# Mutating a nanobody against a Pectinatus head-tail adaptor

The target was a head-tail adaptor protein from Pectinatus, or possibly one domain of it. Its binding site comprised several strands and adjoining loops, which met the CDR2 and CDR3 loops of a nanobody. None of these binders was made or assayed, so every structure and outcome is computed rather than measured.

Target: MRIGKMNRRITLLKPVREDDEYGGAKTVYISTCTLWAEFLRPNFREQTLEGVGSAVILTQGIRLRPIEVEKEWRVECGERLYNVLHVDASVPSEIILTTQEVER

Starting nanobody: QVQLQESGGGLVQAGGSLRLSCAASERDDSINFVGWFRQGPGKEREFAAAIRLRYDILYYADSVKGRFTISRDNDKNTVYLQMNSLKPDDTAVYYCAASLTRDFSRVRLPEAYDYWGQGTQVTVSS

Computed backbone of the complex, before any changes:
């Protein structure tokens, strides 16, 4: 249990598909739960493209208590917004999200 | 200066529906949230719903979740509150408000809102 390191307040955002009047569909996000979480050290991954060079992709790990959250949900914290890329629930006492910040 | 005007209030029987509109006098791209607050007789003003305009993030008070839907029409600078399955406890003056803050955690706080409308009365009879 790492309660003392959970010092960031986050809100989980669930994607909901809604039809628009023009035959298309759009995604809106509905806030579900606000809770304490720990932001882990960012993970920098190099992605090499043949003939082009390297790109750096930054992911943000977020640790929280066990709760409903899935891939494609979003996390809001302060002024920042993160897409959930992966949910690791392999440890019963915690969930670790791999996220990427939504581009402004 | 942006001015907000609510409309669509009125008297409705329990179980009925109303749609409130909040029209802005001009477009202001610095507005990040538009919210609806309500104040019932003898009660303090409370949060009902809000929308984060850039990302279409919707926030609801637990008391209205599943019954109220907030949406917007960016072309008309208008935010809507569709209220279904209305109950007598929903009787209140409903206020539209807009906020310049970028802090998502403040969306439910009246003090985070910079512009307020005059309010529209919603009365739900038994």
């Amino acid at each position: 249990m790492r309660i003392g390191k959970m010092n960031r307040r986050i809100t989980l955002l669930k994607p909901v598909r809604e039809d628009d009047e023009y035959g298309g569909a759009k995604t809106v996000y509905i806030s579900t739960c606000t809770l304490w979480a720990e932001f882990l050290r960012p993970n920098f991954r190099e992605q090499t493209l043949e003939g082009v060079g390297s790109a750096v992709i930054l992911t943000q790990g977020i640790r929280l208590r066990p709760i409903e959250v899935e891939k494609e949900w979003r996390v809001e914290c302060g002024e920042r917004l993160y897409n959930v890329l992966h949910v690791d629930a392999s440890v019963p006492s915690e969930i670790i999200l791999t996220t990427q910040e939504v581009e402004r | 200066q942006v001015q907000l005007q609510e409309s669509g209030g009125g008297l409705v029987q329990a179980g009925g529906s109303l749609r409130l509109s909040c029209a802005a006098s001009e477009r202001d791209d610095s507005i990040n949230f538009v919210g609806w607050f309500r104040q019932g007789p003898g009660k303090e003003r409370e949060f009902a719903a809000a929308i984060r305009l850039r990302y279409d993030i919707l926030y609801y008070a637990d008391s209205v979740k599943g019954r109220f839907t907030i949406s917007r029409d960016n072309d008309k600078n208008t935010v809507y509150l569709q209220m279904n399955s209305l109950k007598p406890d929903d009787t209140a003056v409903y206020y539209c408000a807009a906020s310049l803050t970028r802090d998502f955690s403040r969306v439910r706080l009246p003090e985070a809102y910079d512009y307020w409308g005059q309010g529209t009365q919603v009365t739900v009879s038994s």

Numbering runs sequentially along each chain, and every mutation was in the nanobody.

## In and around the binding loops

In round 1, glycine in place of CDR2's Tyr59 made predicted binding far weaker than the starting design's. The tyrosine had rested against target Ser31 and Glu76 and hydrogen-bonded to the latter. Glycine has no side chain for either job, and no reliable complex could be modelled.

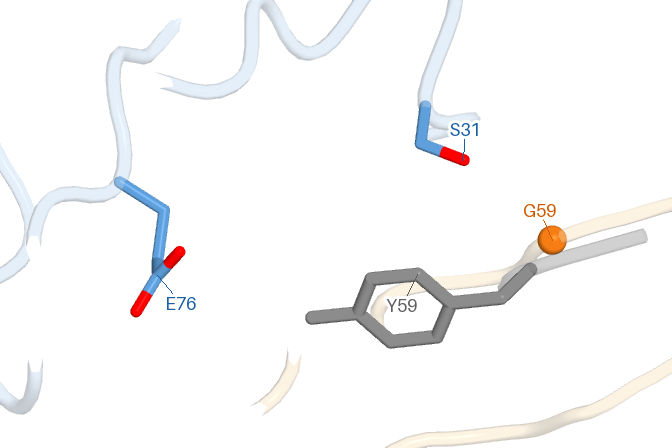
Glycine in place of Tyr59 beside target Ser31 and Glu76, with the old side chain gray, the new residue orange and the target's residues blue. Each close-up shows one of several predicted models, with close polar atoms joined by dashes; the discussion ignores those that don't recur across predictions.

In round 2, the binder bearing proline in place of Leu53 was predicted to outperform the starting design, and became the best design so far. Neither residue made lasting contact with the target. Proline restricts the backbone and may have steadied CDR2.

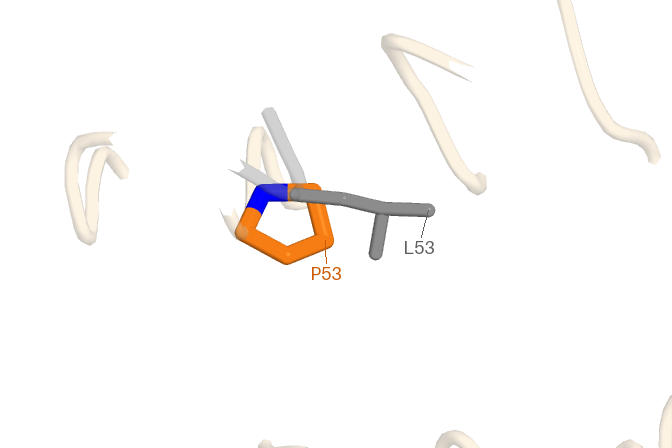
Proline in place of Leu53, with no target residue near enough to draw.

When round 3 introduced leucine in place of Arg106, the modelled complex was tighter, and this mutation was also kept. It removed a positive charge from CDR3, but neither side chain consistently touched the target, so contacts did not explain the gain.

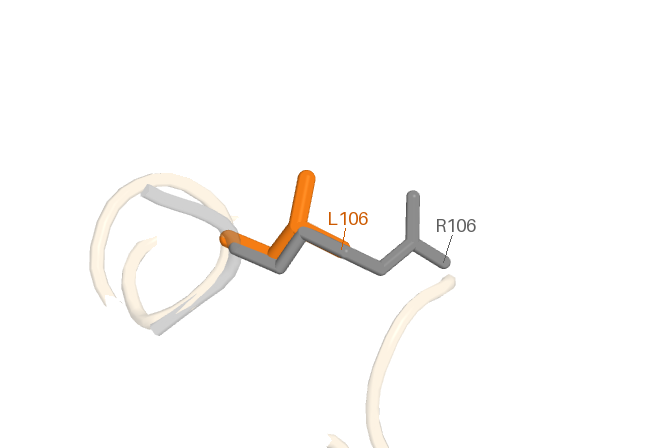
Leucine in place of Arg106, with no target residue near enough to draw.

The complex formed in round 4, with histidine in place of CDR2's Tyr55, was predicted to be far looser than with the best design so far. Tyrosine had lain against target Leu81 and Val102, while histidine kept Leu81 but traded Val102 for Arg104. Binder Arg52 gained a salt bridge to target Glu76, yet CDR3 lost contacts with target Gly78, Arg80 and Leu81. The smaller, more polar ring probably suited this nonpolar patch less well.

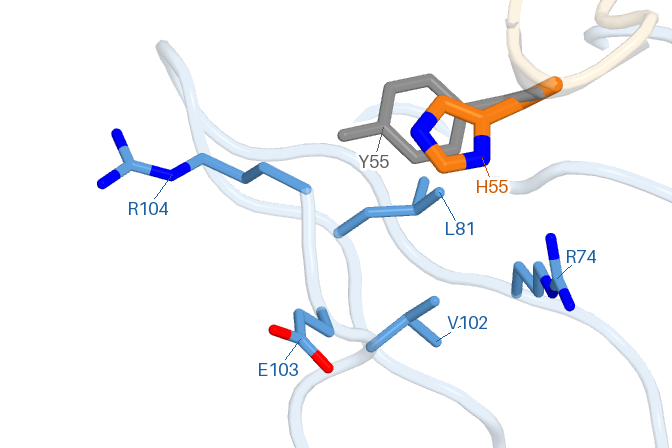
Histidine in place of Tyr55 among target Arg74, Leu81, Val102, Glu103 and Arg104.

## The far end of CDR3

What alanine in place of Pro110 produced in round 5 was essentially unaltered predicted binding, so proline stayed. Neither residue engaged the target. A salt bridge between binder Asp56 and target Lys26 disappeared at no apparent cost.

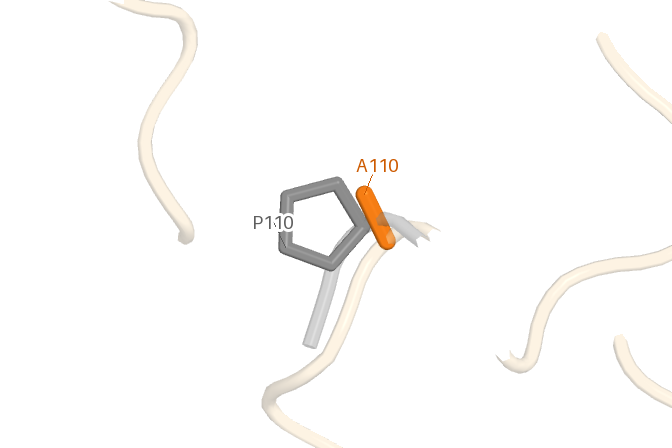
Alanine in place of Pro110, with no target residue near enough to draw.

The round 6 variant, with glycine in place of Glu111, was expected to bind about as well as the best design so far, and was not adopted. Neither residue had a steady target partner, which may be why the charge was dispensable.

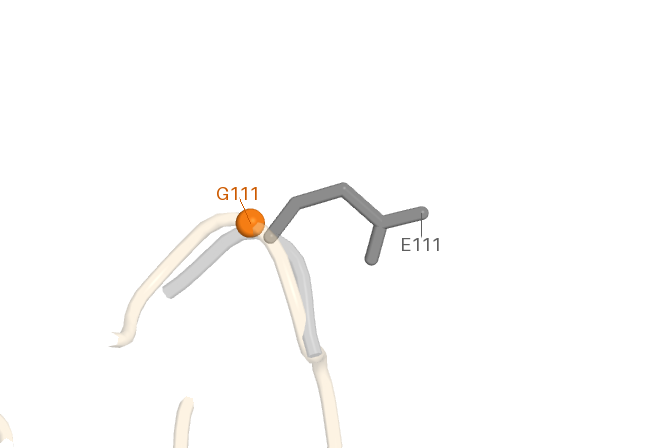
Glycine in place of Glu111, with no target residue near enough to draw.

## CDR2 and its surroundings

Round 7 set methionine in place of Ile57, together with isoleucine in place of Leu58, against the best design so far, and predicted binding was far inferior. Methionine retained target Leu13 and Leu81 and added Glu76. Position 58 still touched target Val28 and Ile30 and kept its backbone hydrogen bonds to Tyr29 and Ser31. Binder Tyr55 and Tyr59 even gained contacts. Side-chain shape may have mattered, but contacts did not account for the loss, and neither mutation could be blamed alone.

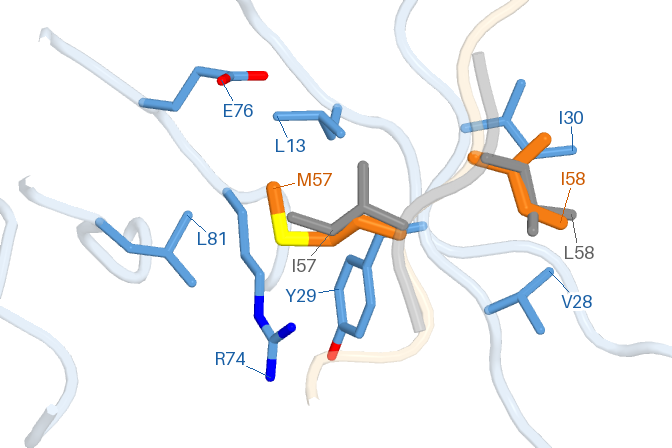
Methionine in place of Ile57 and isoleucine in place of Leu58, near target Leu13, Val28, Tyr29, Ile30, Glu76 and Leu81.

In round 8, the binder bearing methionine in place of Leu58 fell far short of the best design so far in predicted binding. The backbone hydrogen bonds and the contact with target Val28 survived, but the contact with Ile30 did not. Leucine's forked tip seemed to fit this nonpolar pair better than a flexible, unbranched chain.

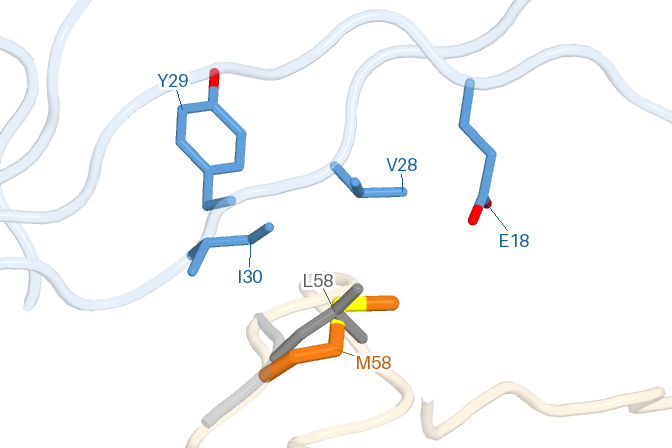
Methionine in place of Leu58 near target Glu18, Val28, Tyr29 and Ile30.

When round 9 introduced lysine in place of CDR1's Asn32 and histidine in place of CDR2's Arg52, the modelled complex was tighter, and both were carried forward. Neither position held a steady target contact before or after, and binder Asp56 lost its salt bridge to target Lys26. The benefit was presumably indirect and could not be assigned to either mutation.

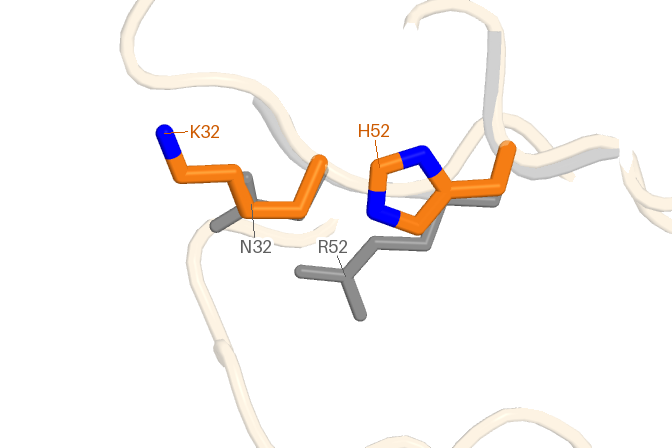
Lysine in place of Asn32 and histidine in place of Arg52, with no target residue near enough to draw.

The round 10 complex, with phenylalanine in place of Tyr59, was predicted to be far looser than with the best design so far. The ring still met target Ser31, but both the packing and the hydrogen bond with Glu76 were gone. Since phenylalanine lacks only the hydroxyl, this suggested that donating a hydrogen bond to that carboxylate was central to tyrosine's role.

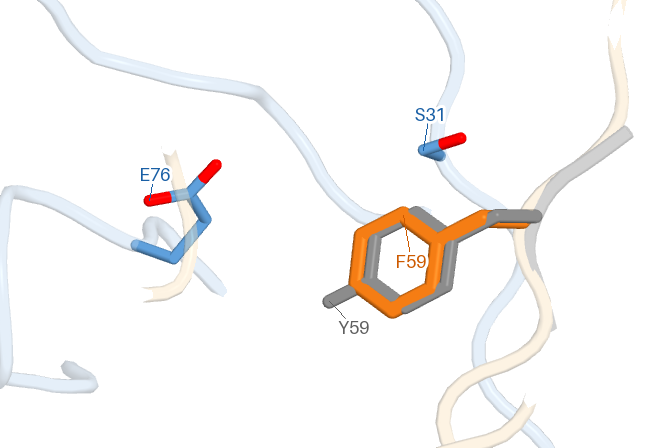
Phenylalanine in place of Tyr59 beside target Ser31 and Glu76.

What tryptophan in place of Ile57 and glutamine in place of Tyr59 produced in round 11 was far weaker predicted binding. The modelling yielded no dependable arrangement of the two proteins. Tryptophan may have crowded isoleucine's spot among target Leu13, Tyr29 and Leu81, and glutamine may have failed to replace tyrosine at Glu76, but their effects could not be separated.

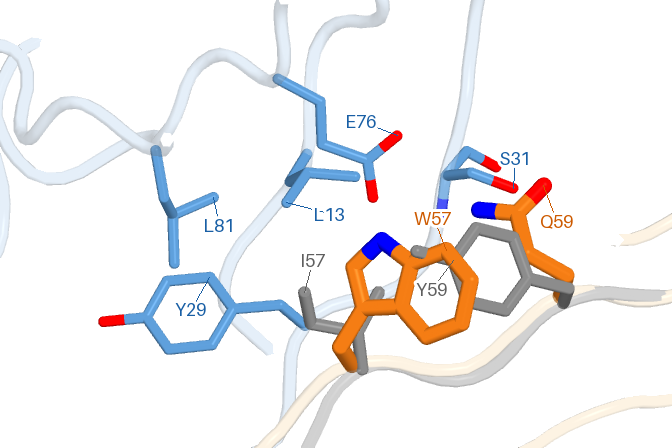
Tryptophan in place of Ile57 and glutamine in place of Tyr59, laid onto the earlier design's pose with target Leu13, Tyr29, Ser31, Glu76 and Leu81.

The round 12 variant, with aspartate in place of Ile57, was expected to bind far worse, and its position on the target was uncertain. Isoleucine had nestled among largely nonpolar side chains, where a carboxylate would probably shed water without finding a compensating partner.

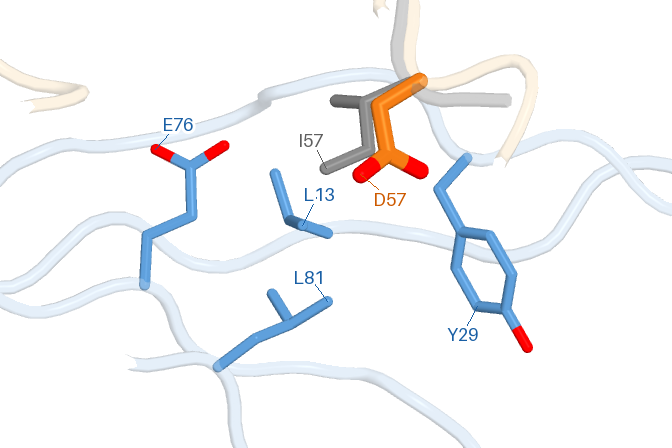
Aspartate in place of Ile57, laid onto the earlier design's pose with target Leu13, Tyr29, Glu76 and Leu81.

## CDR3 and the region around target Glu76

Round 13 set glutamate in place of CDR3's Asp103 against the best design so far, and predicted binding was indistinguishable, so aspartate remained. Both acids leaned on target Gly78, suggesting room for the extra length. The salt bridge from binder Asp56 to target Lys26 returned without evident benefit.

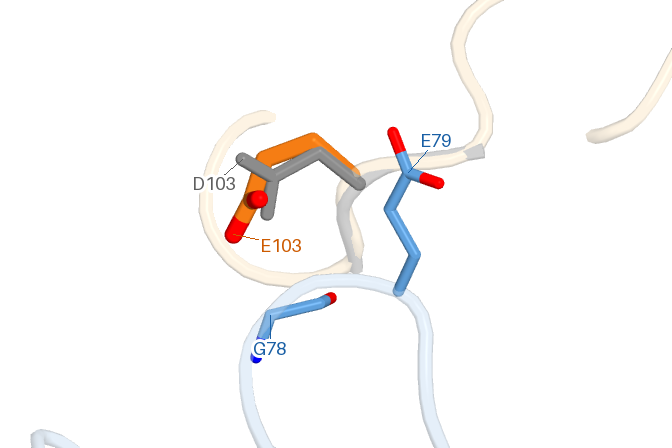
Glutamate in place of Asp103 beside target Gly78 and Glu79.

In round 14, the binder bearing isoleucine in place of CDR3's Phe104 was predicted to underperform the best design so far by a wide margin. Phenylalanine had spanned target Glu76, Glu79, Arg80 and Leu81, with a backbone hydrogen bond to Gly78. Isoleucine kept only Glu76 and Leu81, and binder Tyr55 and Arg102 also lost contacts. New hydrogen bonds from binder Ser105 and Arg108 apparently could not make up for the broad, flat ring.

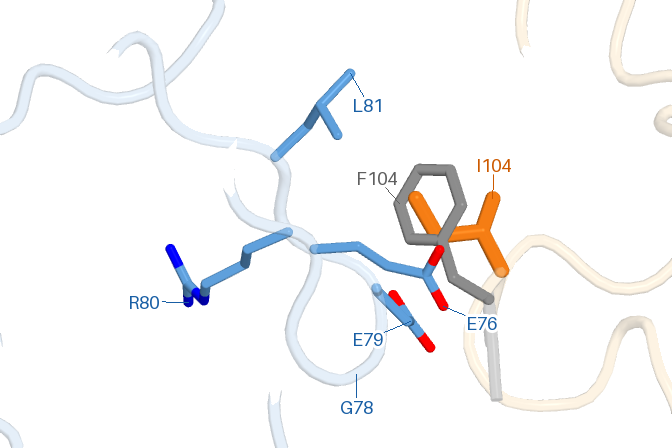
Isoleucine in place of Phe104 among target Glu76, Gly78, Glu79, Arg80 and Leu81.

When round 15 introduced alanine in place of Tyr59, predicted binding was far weaker, and no trustworthy complex emerged. A methyl group cannot hydrogen-bond to target Glu76, a shortcoming it shared with glycine and phenylalanine.

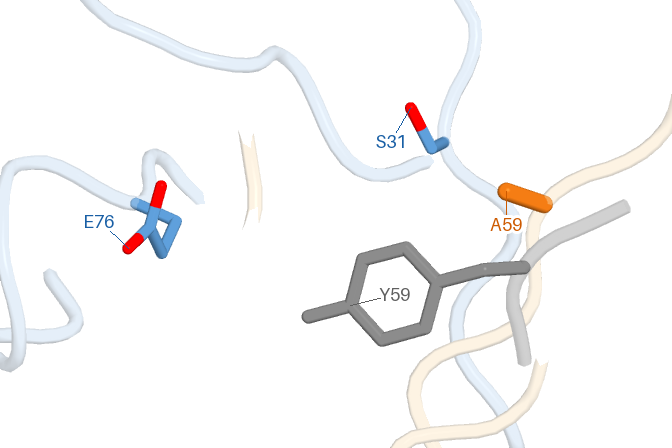
Alanine in place of Tyr59 beside target Ser31 and Glu76.

The round 16 complex, with aspartate in place of Glu111, was predicted to be about as tight as with the best design so far, which was retained. Neither acid had a steady hold on the target, and binder Asp56 again paired with target Lys26 to no clear effect.

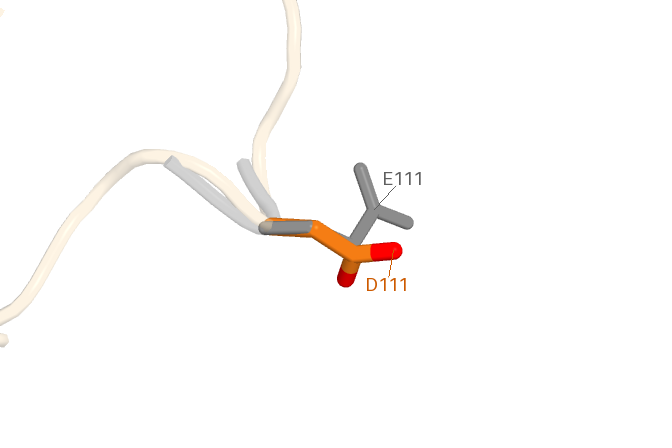
Aspartate in place of Glu111, with no target residue near enough to draw.

## The whole interface

The best design overall came from round 9 and carried Lys32, His52, Pro53 and Leu106. It was predicted to bind far better than the starting nanobody, with a confidently modelled interface.

Final nanobody: QVQLQESGGGLVQAGGSLRLSCAASERDDSIKFVGWFRQGPGKEREFAAAIHPRYDILYYADSVKGRFTISRDNDKNTVYLQMNSLKPDDTAVYYCAASLTRDFSLVRLPEAYDYWGQGTQVTVSS

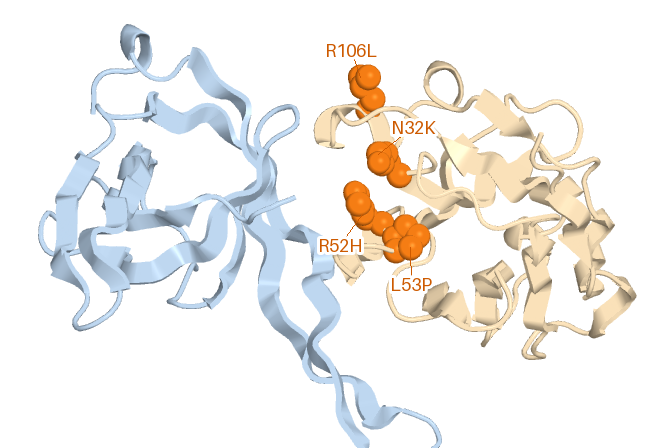
The final complex, with the target pale blue, the binder pale orange and side chains that differ from the start as orange spheres.

For this target, the predictions favored a CDR2 whose Asp56 and Leu58 paired their backbones with the target strand at Tyr29 and Ser31. On the binder, they favored tyrosine at 55 over target Leu81 and Val102, a compact nonpolar isoleucine at 57, and leucine at 58 across target Val28 and Ile30. Position 59 called for tyrosine, with its hydroxyl for target Glu76, and position 104 for a broad aromatic ring against the stretch from target Glu76 to Leu81.

The changes they disfavored were a charge at 57, loss of the hydroxyl at 59, smaller side chains at 55 or 104, and even seemingly mild nonpolar swaps at 58. Binder positions 103, 110 and 111 tolerated the mutations tried, and the salt bridge to target Lys26 appeared optional. Every predicted gain came from preserving the contacting side chains and changing loop residues that had no steady contact with the target.